# Design review: an antibody Fv against a PqqD family protein

## The starting design and how it sits

The starting design is an antibody Fv modelled against an HPr-rel-A system PqqD family protein from Pseudomonadota.

Target sequence: MSVPTKKGAAVHADGWLLKSWDNEAVLFNTASGDTHYLRPLTLALYETCRDHPGYTVSELTSALAARLGVAESASFREAAEDTLHRLHEIGLLETA

Starting design: VH: EVTLKESGPALVKPTQTLTLTCTFSGFSLSIDKMSLGWIRQPPGKALEWLANILGEEIKIYNPSLKNRLTISKDTSKNQVVLTMTNMDPVDTATYYCARLTITDKTVWGQGTMVTVSS VL: DIQMTQSPSSLSASVGDRVTITCLASEDIGFLLAWYQQKPGKAPKLLIYAAANLKSGVPSRFSGSGSGTDYTLTISSLQPEDFATYYCQQLWDLPYTFGGGTKVEIK

Here is the predicted structure of the unmutated complex.
């Protein structure tokens, strides 16, 4: 599984509004009206990417683990990479 | 520290509507930014999730019960209310409110036992 | 819905024994699994969050492990106060479903 953020990532935040409640959120595109529900891991990673523009996949994975209080394992990295792929697919991530 | 307390009737007759209130108390935090929900547990049986409310408009229900459930949130009173229609003896359970999170912020109320019988 | 299959449904063990309880998810839940202890007449008590993180104040004899669909709660040396029912819960996606529970009996 390939993630386009090898060189860093930035959240494409212009025109999106986020509302969150604990570990769940709704992300709303103000121009298109599109609405995306963010599952708990997706929200945590979205916030990590937003808070750390330009971080590589490895750096984002470490930051996510710290945010969640989870040990960084191979399985954790795989889950984070899959989630980054999803964020890229919906258009919320840019390659730096 | 936050606490949750359920209140409502201990006894409900079949076909009646159950209304339960969860009151949040504790330091500084408003329930406005919390994901709050209801779980029930029939005597001697497993926990069953019923509903969550995220904002006053975002309500999510257990699909098997969604036609019977209504959840609402009053942030000014720090309360979440669950209504369950057409009660039946099989709905006899302890009903819990909870803040369910992926972190250590998870909090459960003490629960309130609701018996449904004639 | 994500189904959580917990095993065994009950077990008996002696004080000092190592006890393991497993929870199998019907799909990958990305480490977003909690373990609860529940004693009769009480609300569930959080032991472990995010599969392996021990809640503050919980004795170190409790530990969690696993990945993907397979998760385990371990009690390294069973104590009399660990006599309870244990539940797993996934927090990957709504509805946040629970396992069926494991009743741990001492003796």
């Amino acid at each position: 599984m390939s993630v386009p953020t090898k060189k860093g990532a930035a959240v494409h935040a212009d025109g999106w509004l986020l509302k969150s409640w604990d570990n769940e959120a709704v992300l709303f595109n103000t121009a298109s009206g599109d609405t995306h529900y963010l599952r708990p891991l997706t929200l945590a990673l979205y916030e990590t990417c937003r808070d750390h523009p330009g971080y590589t996949v490895s750096e984002l994975t470490s930051a996510l683990a710290a945010r969640l209080g989870v040990a960084e394992s191979a399985s954790f990295r795989e889950a984070a990479e899959d989630t980054l792929h999803r964020l890229h697919e919906i258009g919320l991530l840019e390659t730096a | 520290e936050v606490t949750l307390k359920e209140s409502g009737p201990a006894l409900v007759k079949p076909t009646q509507t159950l209304t339960l209130t969860c009151t949040f108390s504790g330091f500084s935090l408003s329930i406005d930014k919390m994901s709050l929900g209801w779980i029930r547990q029939p005597p001697g049986k497993a926990l069953e999730w019923l509903a969550n409310i995220l904002g006053e408009e975002i309500k999510i229900y257990n699909p098997s019960l969604k036609n019977r459930l209504t959840i609402s949130k009053d942030t000014s009173k720090n309360q979440v209310v669950l209504t369950m229609t057409n009660m039946d003896p099989v709905d006899t359970a302890t009903y819990y409110c909870a803040r369910l999170t992926i972190t250590d912020k998870t909090v459960w109320g003490q629960g309130t036992m609701v018996t449904v019988s004639s | 819905d994500i189904q959580m299959t917990q095993s065994p449904s009950s077990l008996s063990a002696s004080v000092g024994d190592r006890v393991t309880i497993t929870c199998l998810a019907s799909e990958d839940i990305g480490f977003l699994l909690a373990w609860y202890q529940q004693k009769p007449g009480k609300a569930p008590k959080l032991l472990i969050y995010a599969a392996a993180n021990l809640k503050s104040g919980v004795p170190s004899r409790f530990s969690g492990s696993g990945s993907g669909t397979d998760y385990t709660l371990t009690i390294s040396s069973l104590q009399p106060e660990d006599f309870a029912t244990y539940y797993c819960q996934q927090l990957w996606d709504l509805p946040y479903t629970f396992g069926g529970g494991t009743k741990v009996e001492i003796k």

All structures and binding outcomes here are computational estimates, and none has been measured. Numbering runs sequentially along each chain rather than following an antibody scheme.

The heavy chain sits over the target's turn from W21 to E24. Heavy-chain S35, L54 and I58 surround target W21, heavy-chain R99 forms a salt bridge with target D22, and heavy-chain I102 meets target N23 and P40. The light chain reaches target E24, Y37, R39, L41, G69 and F76.

Each mutant is made from, and compared with, the incumbent, meaning the best design so far.

## The target's turn and flanking surfaces

The first mutant combines S to M at heavy-chain position 35 with I to Y at heavy-chain position 102. The serine touches target W21 and hydrogen-bonds to D22 and E24, while the isoleucine rests against N23 and P40, with a backbone hydrogen bond to N23. The pair is predicted to diminish binding. No reliable pose emerges. Crowding by the larger side chains is plausible, but neither mutation can be blamed alone.

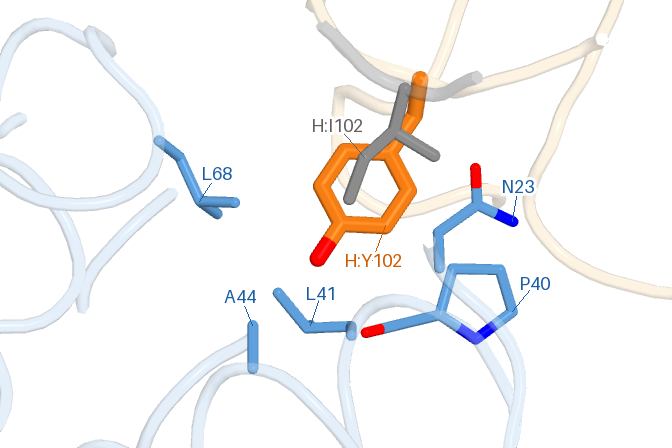
I to Y at heavy-chain position 102 is laid onto the earlier pose, with the old side chain gray, the new one orange and target N23, P40, L41, A44 and L68 blue. Dashes in these pictures mark polar contacts in a single prediction; the discussion ignores those that don't recur across predictions.

F to N at light-chain position 31 replaces a ring lying against target F76. This is expected to diminish binding. The complex cannot be modelled with confidence, but a small amide probably substitutes poorly for aromatic packing.

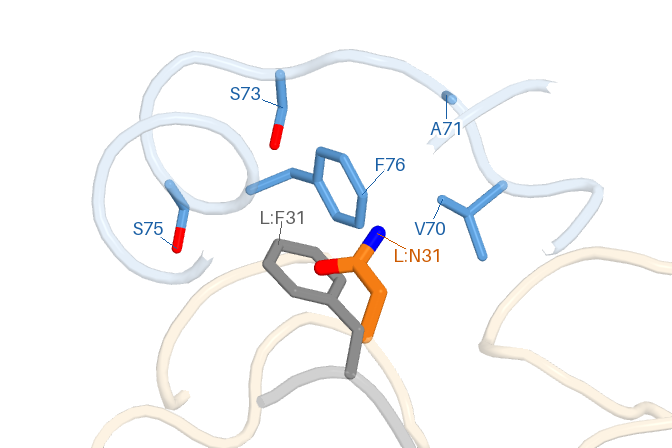
F to N at light-chain position 31 appears with target V70, A71 and F76.

L to F at light-chain position 94 enlarges a side chain touching target Y37. Predicted binding is essentially unchanged. The phenylalanine contacts both E24 and Y37, suggesting room for a ring but little reward for it.

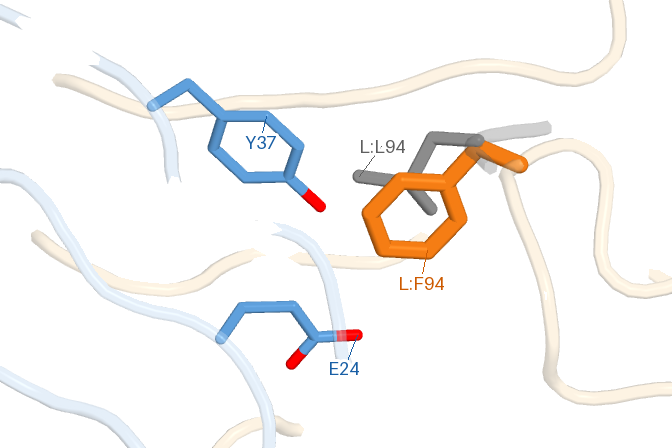
L to F at light-chain position 94 is shown beside target E24 and Y37.

Another mutant pairs M to R at heavy-chain position 34 with Y to M at light-chain position 96. The old methionine only grazes target W21 and D22, whereas the tyrosine touches and hydrogen-bonds to E24. Together the mutations are predicted to diminish binding sharply, and the pose is uncertain. Losing the hydroxyl's bond to E24 could be responsible, as could introducing a bulky, charged arginine.

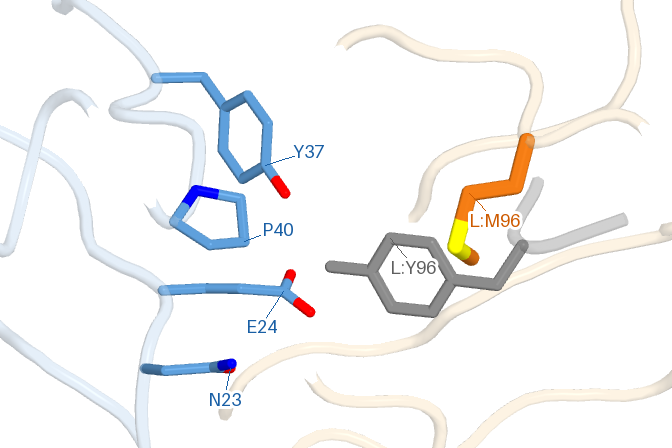
Y to M at light-chain position 96 appears with target N23, E24, Y37 and P40.

## Heavy-chain CDR2 and the target's strands

L to Y at heavy-chain position 54 alters a residue that contacts target W21 and E24 and has a backbone hydrogen bond to W21. Computed binding holds steady. The tyrosine touches both residues and hydrogen-bonds to E24. Heavy-chain S35 shifts its packing from target W21 to D22, and heavy-chain L100 gains a backbone hydrogen bond to target N23. The gains and losses may cancel.

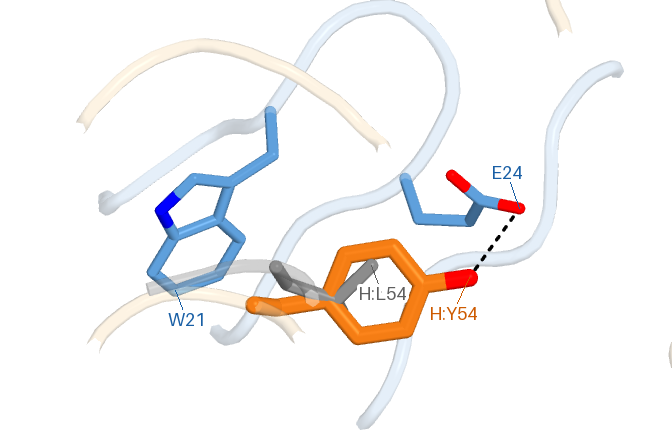
L to Y at heavy-chain position 54 is drawn with target W21 and E24.

I to V at heavy-chain position 58 comes with L to V at light-chain position 94. The isoleucine meets target W21 and V26, and the leucine meets Y37. The combination is predicted to leave binding about the same. Heavy-chain V58 keeps both contacts, light-chain V94 only brushes Y37, and light-chain Y96 loses its packing against target E24. Close contact from position 94 to Y37 thus seems dispensable.

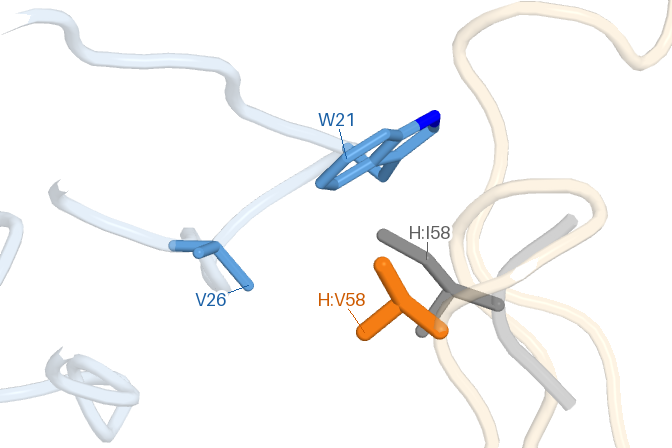
I to V at heavy-chain position 58 appears with target W21 and V26.

L to K at heavy-chain position 54 puts a charge where leucine lies against target W21 and E24. This mutation is predicted to diminish binding, and it yields no dependable pose. Since leucine and tyrosine both serve, the site probably prefers an uncharged packing surface, despite the nearby glutamate.

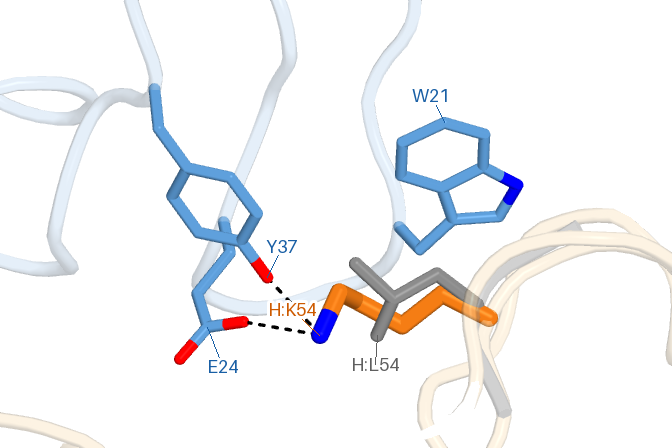
L to K at heavy-chain position 54 is shown with target W21, E24 and Y37.

I to L at heavy-chain position 60 reshapes a residue that scarcely reaches target E24. Modelled binding stays level. The leucine now contacts target Y37, but heavy-chain L54 loses its backbone hydrogen bond to W21, perhaps an even trade. The starting design remains the incumbent.

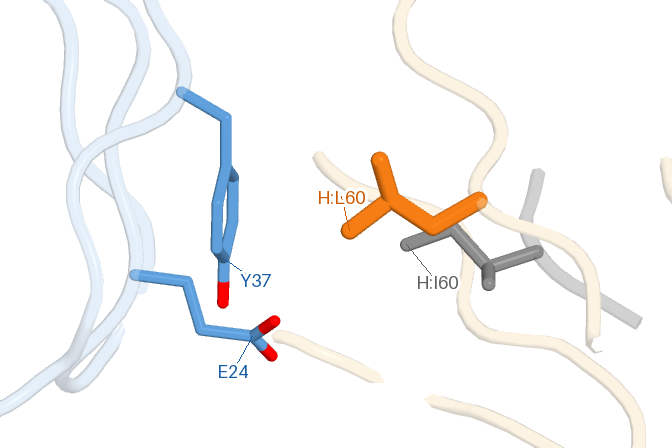
I to L at heavy-chain position 60 appears beside target E24 and Y37.

## Target R39 and the neighbouring helices

W to D at light-chain position 92 exchanges a large ring resting on target L41 for a small acid. It is predicted to boost binding, and the mutant becomes the incumbent. The aspartate forms a salt bridge with target R39, joining light-chain D93, and heavy-chain L100 gains a backbone hydrogen bond to target N23. Pairing with the arginine's positive charge appears worth more than covering L41 with tryptophan.

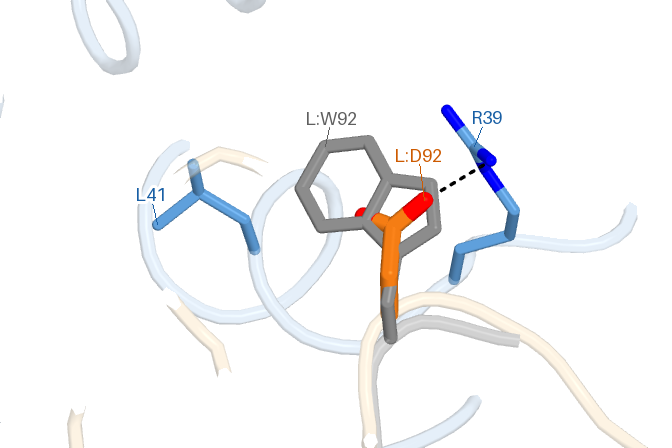
W to D at light-chain position 92 is drawn with target R39 and L41.

A to Y at light-chain position 50 enlarges a residue in faint contact with target V70. The change is expected to diminish binding. The tyrosine lies against target L68 and V70, so the contacts alone do not explain the loss.

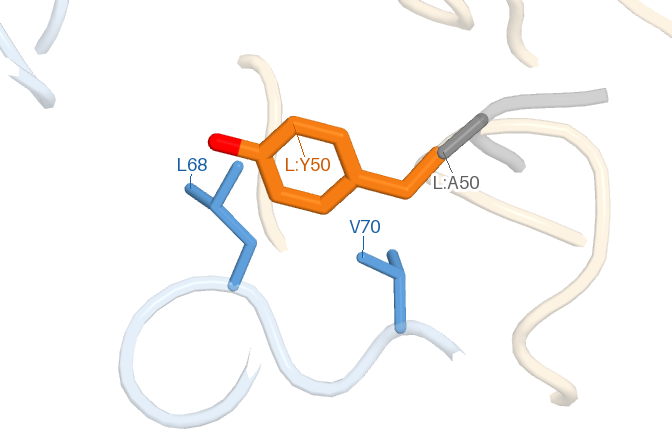
A to Y at light-chain position 50 appears with target L68 and V70.

N to T at light-chain position 53 changes a residue that, in this incumbent, only skims target G69 and V70. No appreciable change in binding is predicted. The threonine hydrogen-bonds to the G69 backbone, while light-chain F31 and Y96 gain contacts with target L68 and P40, respectively. These additions apparently contribute little, and asparagine stays.

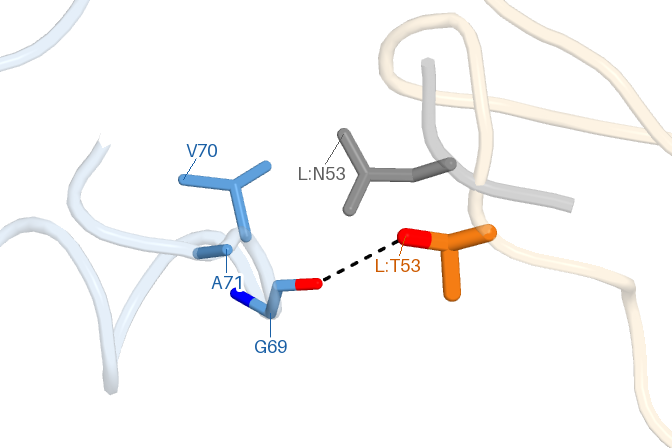
N to T at light-chain position 53 is shown beside target G69, V70 and A71.

I to N at heavy-chain position 102 replaces a side chain now nestled against target N23, P40 and L68. This is predicted to diminish binding. The backbone hydrogen bond to N23 survives but the packing disappears, suggesting that this proline and leucine surface needs a nonpolar partner.

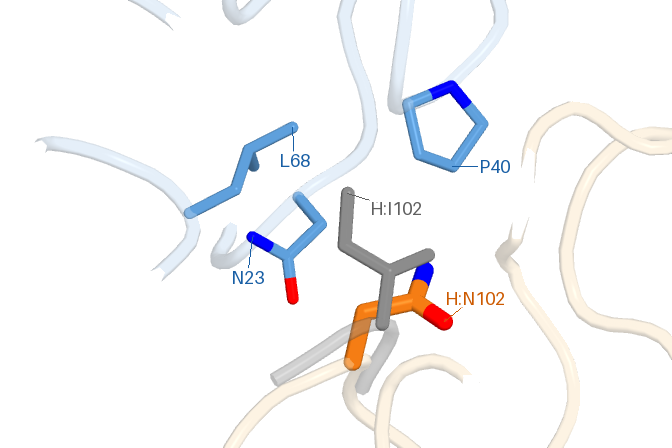
I to N at heavy-chain position 102 appears with target N23, P40 and L68.

G to K at light-chain position 30 adds a side chain where there is no consistent target contact. The mutation is predicted to boost binding and joins light-chain D92 in the incumbent. The lysine lies against target L41, although its charge comes close to the similarly charged R39. Packing by its long hydrocarbon stem may outweigh that repulsion. Light-chain Y96 also gains a hydrogen bond to target N23.

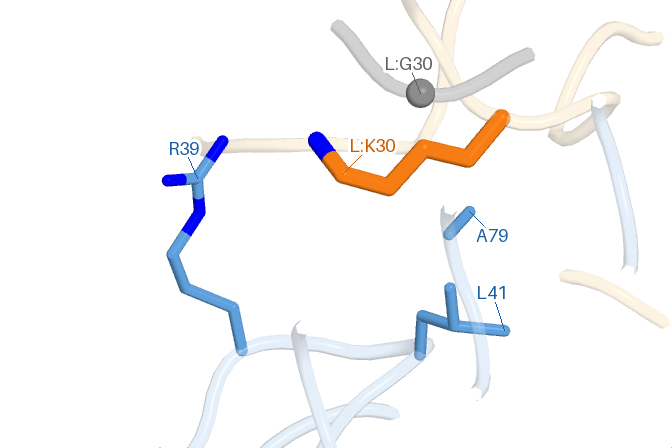
G to K at light-chain position 30 is drawn with target R39, L41 and A79.

## Around target W21, D22 and E24

G to A at heavy-chain position 55 is combined with T to M at heavy-chain position 101. The glycine hardly meets target W21, and the threonine rests against D22. The pair is predicted to boost binding, and both mutations are carried forward. The alanine now packs against W21, while the methionine keeps the D22 contact. Heavy-chain T103 reaches target L68, light-chain Y49 hydrogen-bonds to the target's G69 backbone, and light-chain F31 trades target V70 for L41. A closer overall fit may explain the gain, but neither mutation is tested alone.

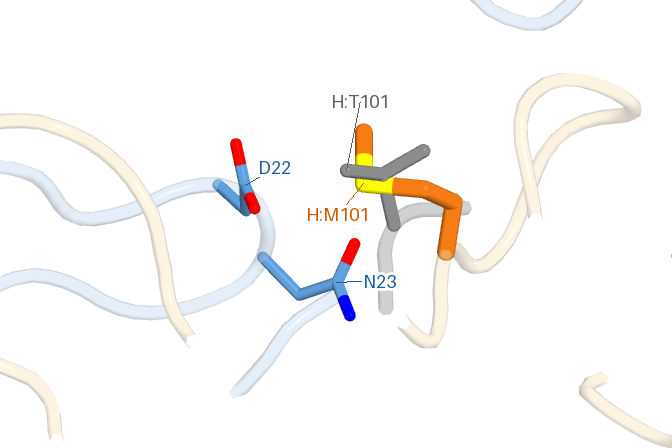
T to M at heavy-chain position 101 appears with target D22 and N23.

S to Q at heavy-chain position 35 lengthens a residue that now touches target W21 and has a backbone hydrogen bond to D22. Predicted binding is much the same. Glutamine preserves these contacts and adds a hydrogen bond to target E24, which may only repay the cost of removing water from the polar groups. Serine is retained.

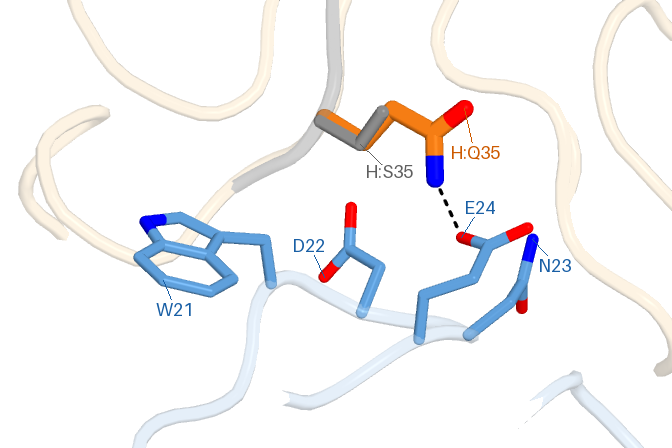
S to Q at heavy-chain position 35 is shown with target W21, D22, N23 and E24.

I to V at heavy-chain position 58, this time alone, trims a side chain touching target W21. The computed effect on binding is neutral. Valine makes only marginal contact with W21, light-chain F31 exchanges target A79 for L68, and light-chain N53 loses its hydrogen bond to the target's A71 backbone. Isoleucine stays, though its extra carbon seems unimportant.

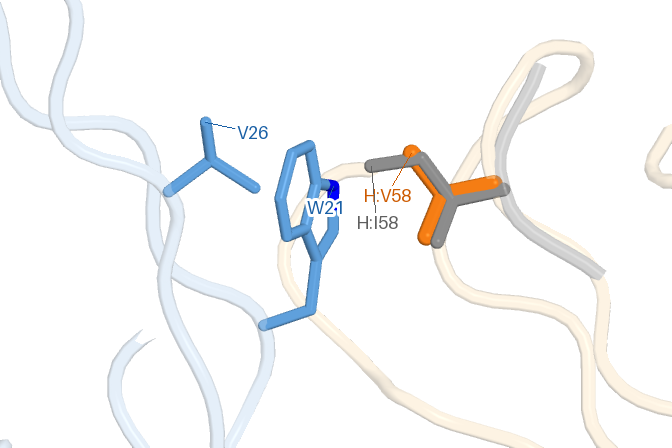
I to V at heavy-chain position 58 is drawn beside target W21 and V26.

L to H at light-chain position 94 replaces a leucine that now lies against target E24. It is predicted to diminish binding. Histidine touches and hydrogen-bonds to E24, heavy-chain S35 and L54 also gain contacts there, and light-chain K30 reaches target A79. However, light-chain Y96 loses its hydrogen bond to target N23. Given the earlier tolerance of phenylalanine and valine, polarity is a likelier problem than size.

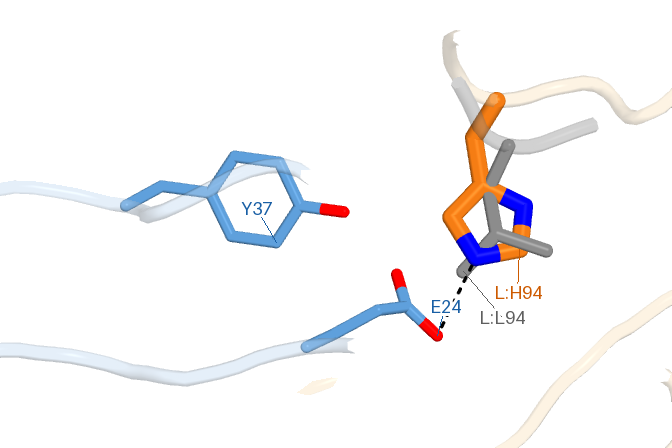
L to H at light-chain position 94 appears with target E24 and Y37.

## The whole interface

The best design in the series carries W to D at light-chain position 92, G to K at light-chain position 30, G to A at heavy-chain position 55 and T to M at heavy-chain position 101. Together these are predicted to boost binding greatly over the start, and the interface is modelled with confidence.

Best design: VH: EVTLKESGPALVKPTQTLTLTCTFSGFSLSIDKMSLGWIRQPPGKALEWLANILAEEIKIYNPSLKNRLTISKDTSKNQVVLTMTNMDPVDTATYYCARLMITDKTVWGQGTMVTVSS VL: DIQMTQSPSSLSASVGDRVTITCLASEDIKFLLAWYQQKPGKAPKLLIYAAANLKSGVPSRFSGSGSGTDYTLTISSLQPEDFATYYCQQLDDLPYTFGGGTKVEIK

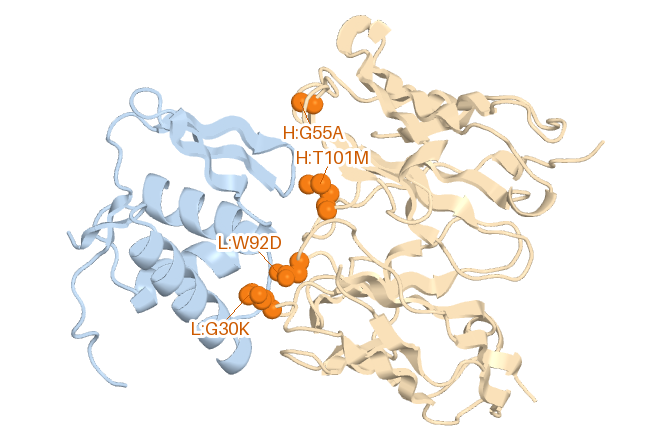
The whole complex shows the target in pale blue and the binder in pale orange, with side chains that differ from the start as orange spheres.

The predictions favor a binder that holds the target's turn from W21 to E24 with backbone hydrogen bonds, a salt bridge from heavy-chain R99 and hydrogen bonds from light-chain Y96. They support leucine or tyrosine at heavy-chain position 54, and heavy-chain A55 and M101 as a pair. Target R39 suits acids at light-chain positions 92 and 93. The helical surfaces suit nonpolar packing from heavy-chain I102, light-chain F31 and probably the stem of light-chain K30. Heavy-chain positions 58 and 60 and light-chain position 94 allow some choice among hydrophobic side chains.

The predictions argue against asparagine at heavy-chain position 102 or light-chain position 31, lysine at heavy-chain position 54, tyrosine at light-chain position 50 and histidine at light-chain position 94. They also disfavor heavy-chain M35 with Y102, and especially heavy-chain R34 with light-chain M96. Extra hydrogen bonds to target E24 bring no predicted benefit, so the favored approach is to complement R39 while preserving the hydrophobic packing.